Mutating a nanobody against a HEPN domain-containing protein

The target was a HEPN domain-containing protein from Gammaproteobacteria.

Target sequence: MALKNDYLQIAKRALKASNDTRKVQEKSAFLAYHAFESAGCALADHDGQGVGPSVSHNQKIQRFQQAAVNHCDSATQLKIATTAVLLHNLRNKLLYPNYDASSGTFSRPENMLTQSQSNSLRNDVKGIADEVEKII

Starting nanobody, numbered sequentially along the chain: EVKLVESGGGLVQPGGSLRLSCAASGSTGIFLLMGWYRQTPGKQRDLVADIAVNGITLYGDSVKGRFTISRDNTKNTVYLQMNSLKPEDTAVYYCYGQLTFQPRYWGQGTQVTVSS

Predicted complex (target, then binder):
Amino acid sequence: MALKNDYLQIAKRALKASNDTRKVQEKSAFLAYHAFESAGCALADHDGQGVGPSVSHNQKIQRFQQAAVNHCDSATQLKIATTAVLLHNLRNKLLYPNYDASSGTFSRPENMLTQSQSNSLRNDVKGIADEVEKII
Amino acid sequence: EVKLVESGGGLVQPGGSLRLSCAASGSTGIFLLMGWYRQTPGKQRDLVADIAVNGITLYGDSVKGRFTISRDNTKNTVYLQMNSLKPEDTAVYYCYGQLTFQPRYWGQGTQVTVSS
Repeated sequence: MALKNDYLQIAKRALKASNDTRKVQEKSAFLAYHAFESAGCALADHDGQGVGPSVSHNQKIQRFQQAAVNHCDSATQLKIATTAVLLHNLRNKLLYPNYDASSGTFSRPENMLTQSQSNSLRNDVKGIADEVEKII
Repeated sequence: EVKLVESGGGLVQPGGSLRLSCAASGSTGIFLLMGWYRQTPGKQRDLVADIAVNGITLYGDSVKGRFTISRDNTKNTVYLQMNSLKPEDTAVYYCYGQLTFQPRYWGQGTQVTVSS
């Protein structure tokens, strides 16, 4: 289906941008999140599920995990599930000031993770996107 | 029934150390993410630290360099080593975990008090 291929290309371009911005770790990680969601839309579309703009971020992640049950081995399913939890919990922290009630101050997104952590997330997303490409 | 049980809280002097533990009980799979939030009276819960099954960690900015999170995947147990404690670290510390994307499971909390 043409739509699944479009989502895969969006994911691959986001991964390229993520790698190109690796020294700006919060932007690199956000682009990895974008790539993860887009690769998920590719697999979900391949599985026959809806993935339009009206589908929430949570639903897209859920549909990715359901499609992975149908198309991926258990090791890949675990990697998708683990990456989904990490990126979902991290997404807003990469974009907005993070309030710390105990100190009464805000932390900027670049302080929420290291370059090494961002690189690890990007590499996991790259591996996931490669598996999706093999399937669709 | 899945339950998370915290231990290791208490009273400690400024500059001191504590080690928190949280063990999951019940028949469950591995937690994809385990960690700690803390809350002072009248304030929202703050992320302290979490750690994924693959070892990736995230720390709240105010605890970086002082706290270390770790986990034992075979026991579904998460640990928080808290060093160089300050009065502002005084809070109830809640363990949490995620077996899947949703929901989060929460412990009942353990009090940490940093005072002279």

Nothing here was measured in an experiment; all structures and effects on binding are computational predictions.

The mutant L33T+I56L ranked far worse than the starting design, which remained the incumbent. The binder's L33 in CDR1 had rested against the target's V85, and I56 in CDR2 against the neighbouring L86. Threonine is smaller and more polar than leucine, and leucine branches differently from isoleucine, so either change could have spoiled the fit to this hydrophobic stretch of helix. The mutant could not be placed reliably on the target.

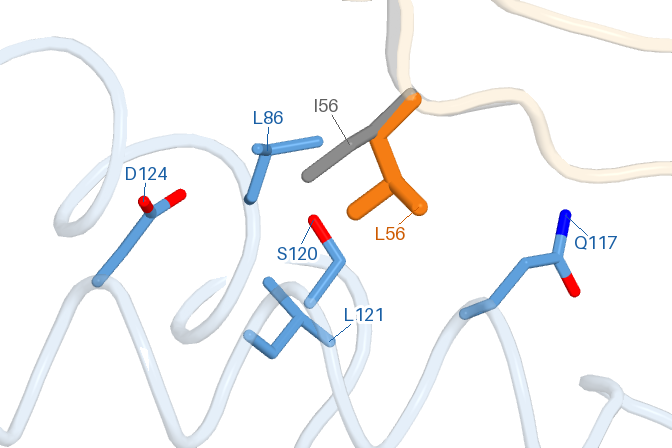
I56L is laid onto the earlier pose near the target's L86, S120 and L121, with the old side chain gray, the new one orange and target residues blue. In every panel, a dashed line is a polar contact in that particular model; some don't hold up in repeat predictions, and the text doesn't count them.

A52Q+T100L+F101V also ranked far below the incumbent. In the binder, A52 of CDR2 had met the target's L86, while in CDR3 T100 had grazed V85 and F101 had lain against N58, I61 and H88. Glutamine may have been too large and polar beside L86, but with three changes and no trustworthy model of the complex, the cause stayed open.

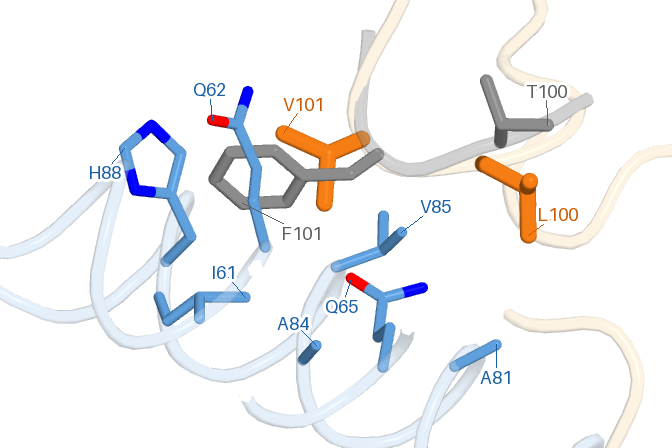
F101V and T100L are laid onto the earlier pose near the target's I61, V85 and H88.

F101I was predicted to boost binding and became the incumbent. Isoleucine kept the phenylalanine's contacts with the target's N58, I61 and H88 and added A84 and V85. A compact aliphatic side chain probably settled against these small hydrophobic residues more easily than a flat ring.

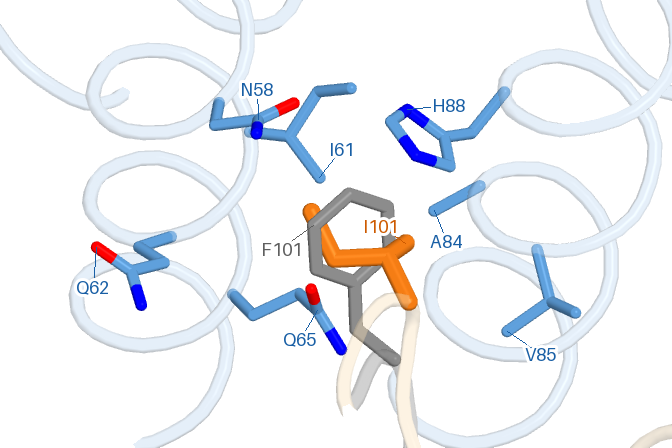
F101I is shown with the target's N58, I61, A84, V85 and H88.

With I101W, predicted affinity decreased sharply. Tryptophan touched the same target residues as isoleucine, and the binder's framework R38 even gained a salt bridge to the target's D100, so the contacts did not explain the loss. The bulky indole may have fitted the site only with strain.

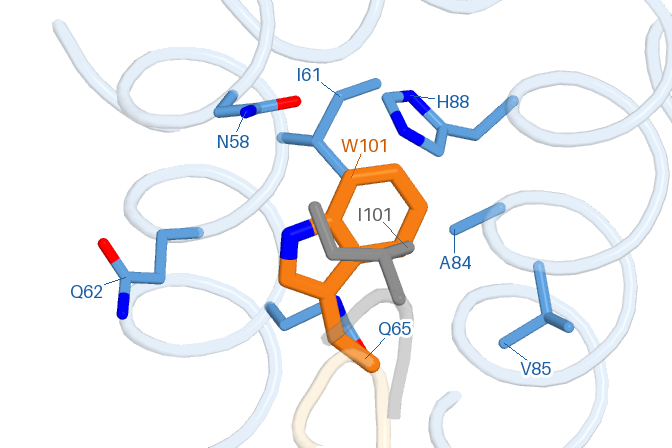
I101W is shown with the target's I61, A84, V85 and H88.

I30P left the ranking essentially unchanged and was not kept. Neither isoleucine nor proline at this CDR1 position made lasting contact with the target, which probably explains the tolerance.

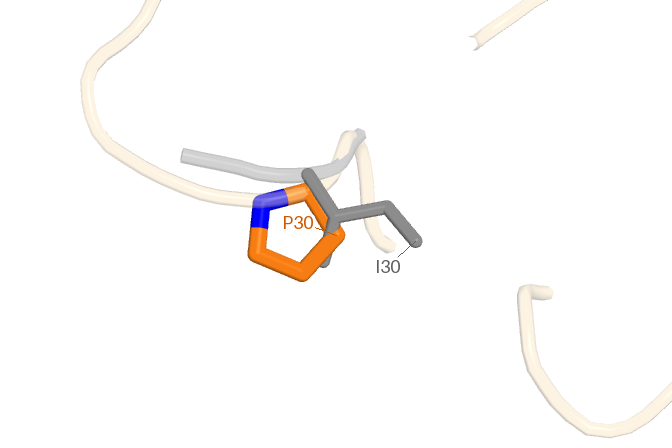
I30P is shown with no target residue close enough to be drawn.

L58I ranked about level with the incumbent and was set aside. In CDR2, leucine had touched the target's L90, K93 and M112, whereas isoleucine retained only L90. The binder's framework L47 picked up K93, perhaps offsetting the loss.

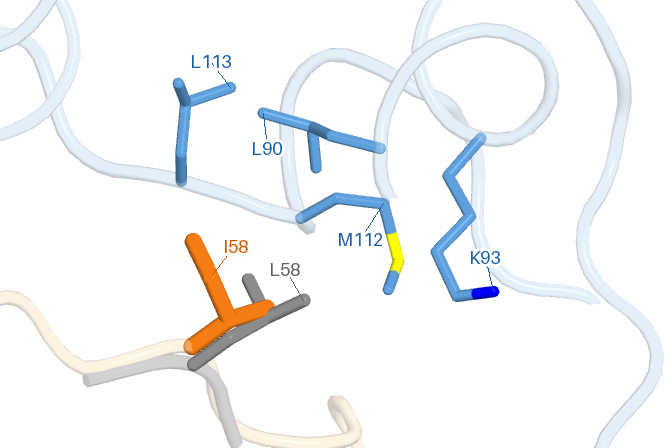
L58I is shown with the target's L90, K93 and M112.

L58I+I101F+R104M was expected to be a much weaker binder, and its modelled pose was different. The binder's residue 58 moved from the target's L90, K93 and M112 to Q62 and Q65, while residue 101 left the site around V85 and H88 for L86 and Q117. In CDR3, R104 had only brushed N89, and methionine lay against L78 and T82 instead. The binder's D61 also lost its hydrogen bond to the target's S107. L58I alone had been neutral, so suspicion fell on the restored phenylalanine, the lost arginine or the combination.

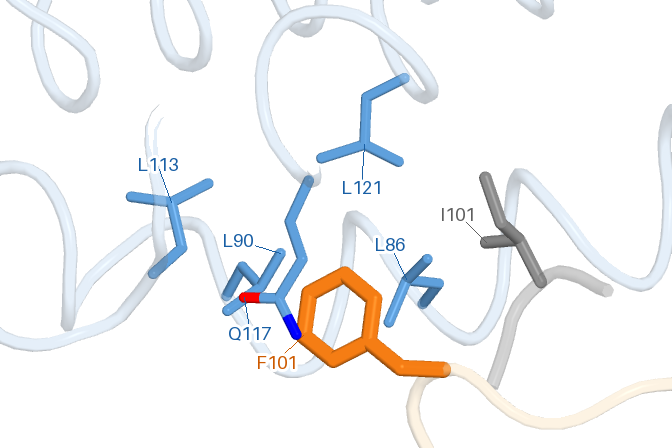
I101F is shown near the target's L86 and Q117, with the old binder laid onto the new pose.

Predicted affinity increased with V53L+L58I+P103E, and all three changes were carried forward. In CDR2, the longer leucine at 53 reached the target's L78, where valine had touched T82, and the binder's N54 took up T82. I58 kept L90 and M112 but not K93, and the binder's T57 gained a hydrogen bond to Q117. Position 103 in CDR3 made no persistent contact before or after. The binder's D61 lost its bond to S107, and I101 drew away from the target's N58 and I61. A better hydrophobic fit for CDR2 was a plausible reason for the gain, though no single change could be credited.

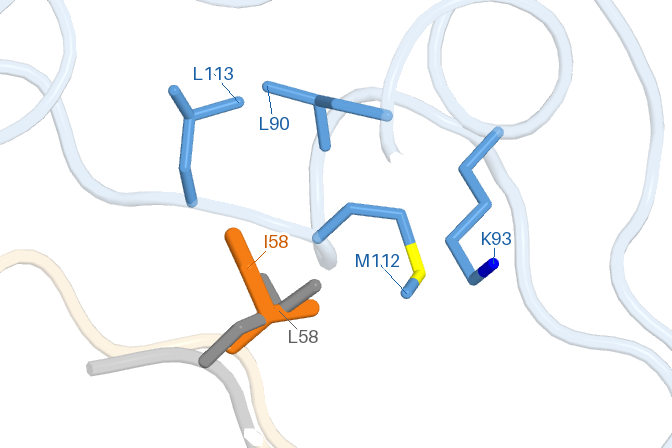
L58I is shown beside the target's L90, K93, M112 and L113.

I30P+Q98M+T100S made no appreciable difference to the ranking, and the incumbent stayed. In CDR3, methionine preserved Q98's contact with the target's V85 but could not replace its hydrogen bond to N89. Positions 30 and 100 remained marginal, skimming L78 and V85 respectively. New contacts from the binder's L33 to N89 and from I56 to S120 may have compensated for the missing bond.

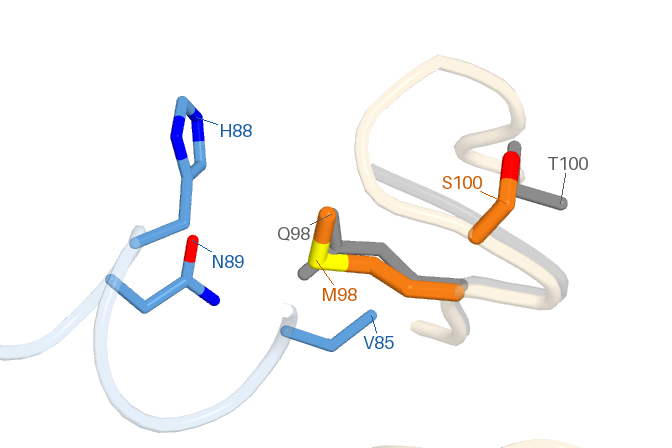
Q98M and T100S are shown with the target's V85, H88 and N89.

I30L+Y59A likewise ranked about the same and was not adopted. Position 30 lost its faint contact with the target's L78, and alanine at 59 in CDR2 grazed M112 just as tyrosine had. Elsewhere, the binder's I56 gained contact with S120, and D61 with N111. The tyrosine ring appeared to contribute little.

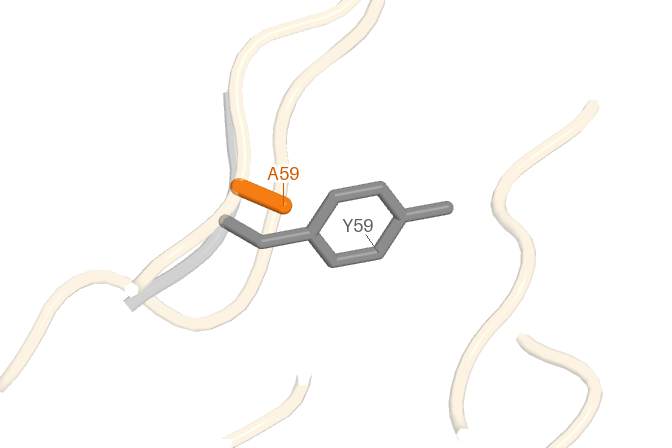
Y59A is shown with no target residue near enough to be drawn.

L33I+N54L was predicted to diminish binding greatly. Isoleucine at 33 kept the target's V85 and added L86. Leucine at 54 touched K79 and T82, but gave up the hydrogen bond that asparagine had made to D124. The binder's I58 also lost M112, and I101 lost A84. Removing a hydrogen-bond donor from beside a carboxylate could have been costly, although the change at 33 may have shared the blame.

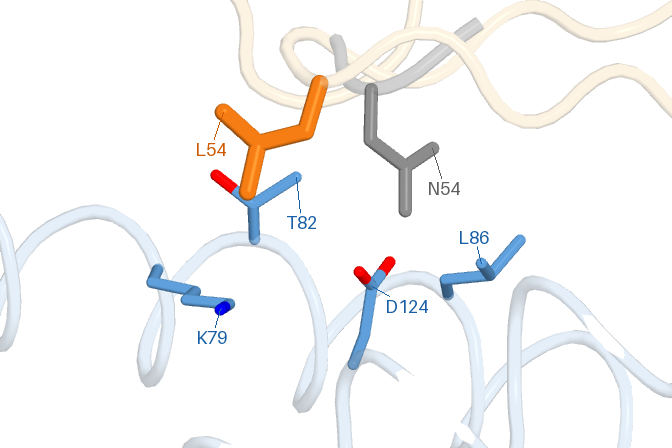
N54L is shown with the target's K79, T82, L86 and D124.

Y59G+I101L ranked better and became the incumbent. Where tyrosine had only skimmed the target's M112, glycine formed a backbone-to-backbone hydrogen bond with it. Alanine had not done so, suggesting that glycine's flexibility or lack of a side chain allowed the closer approach. Leucine at 101 held V85 and H88 but released A84. The binder's L33 gained N89, and its framework R38 and T40 met the target's S102, while hydrogen bonds from K43 to A101 and from D46 to S102 were lost. Neither change was tested alone.

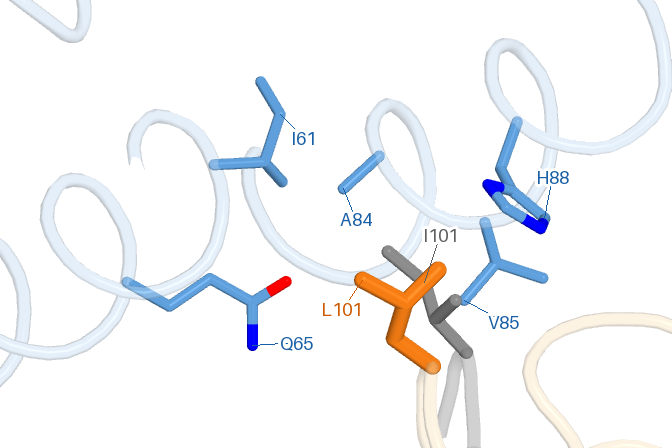
I101L is shown with the target's A84, V85 and H88.

T57S+Y96F+L101P was expected to be a weaker binder than the incumbent. Serine at 57 still bonded to the target's Q117, through its backbone, and phenylalanine at 96 in CDR3 lost tyrosine's slight contact with N89. Proline at 101 touched A84, V85 and H88 and made a backbone hydrogen bond to H88, and the framework bonds to A101 and S102 returned. However, the binder's A52 and I58 both parted from L86, and I58 from N89 too. Looser packing of CDR2 may have outweighed the added hydrogen bonds.

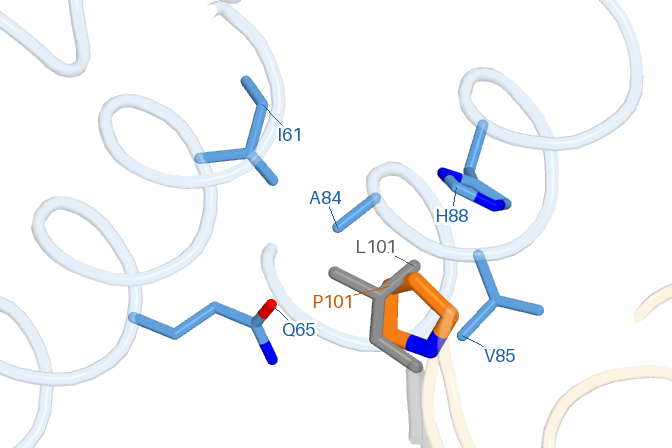
L101P is shown with the target's A84, V85 and H88.

Predicted affinity fell steeply with N54L+I56N, and no dependable pose emerged. The binder's N54 had hydrogen-bonded to the target's D124, and I56 had nestled among L86, S120 and L121. The mutant put a hydrophobic side chain by the acid and a polar one by the leucines, so both changes were plausible mismatches.

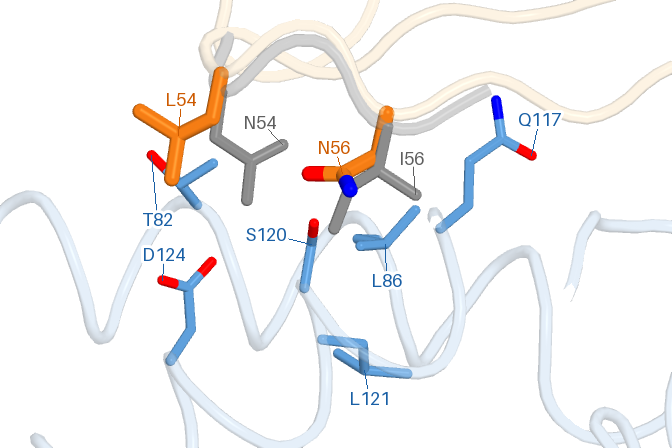
I56N and N54L are laid onto the earlier pose near the target's L86, S120, L121 and D124.

Q98M+L101P ranked far worse and could not be positioned on the target with any certainty. The binder's Q98 had touched V85 and hydrogen-bonded to N89, and L101 had lain against V85 and H88. Each change had appeared in an earlier mutant that kept a defined pose, so losing the glutamine's bond while stiffening CDR3 with proline may have been too much together.

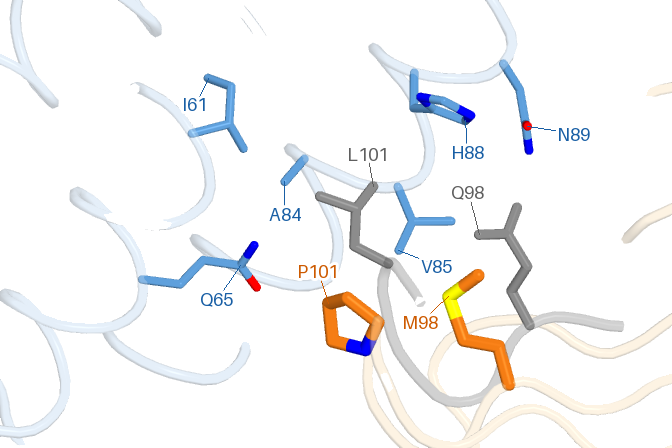
L101P and Q98M are shown with the target's V85, H88 and N89.

The best design overall carried V53L+L58I+Y59G+F101L+P103E. It ranked far better than the start and had a confidently predicted interface.

Final sequence: EVKLVESGGGLVQPGGSLRLSCAASGSTGIFLLMGWYRQTPGKQRDLVADIALNGITIGGDSVKGRFTISRDNTKNTVYLQMNSLKPEDTAVYYCYGQLTLQERYWGQGTQVTVSS

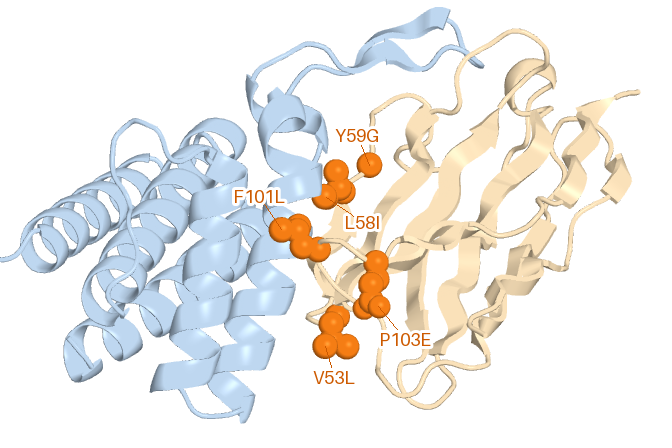
The whole final complex is shown with the target pale blue, the binder pale orange and the side chains that differ from the start as orange spheres.

The predictions favored hydrophobic cover for the target's helical surface from L78 to L90, together with L121. The binder supplied it with L32 and L33 at V85, a small A52 alongside I56 and I58 at L86, and L53 at L78. At binder position 101, facing V85 and H88, isoleucine or leucine was preferred to an aromatic ring. Around this core, the models favored hydrogen bonds from the binder's N54 to D124, T57 to Q117, Q98 to N89 and the G59 backbone to M112. Framework residues R38, D46, D61 and S62 engaged the target between D100 and N111, but were never varied, and position 30 tolerated substitution.

The predictions argued most directly against tryptophan at 101. Proline there, leucine at 54 and any tested change at 33, 52 or 56 also appeared only in lower-ranking mutants, although always in company with other changes.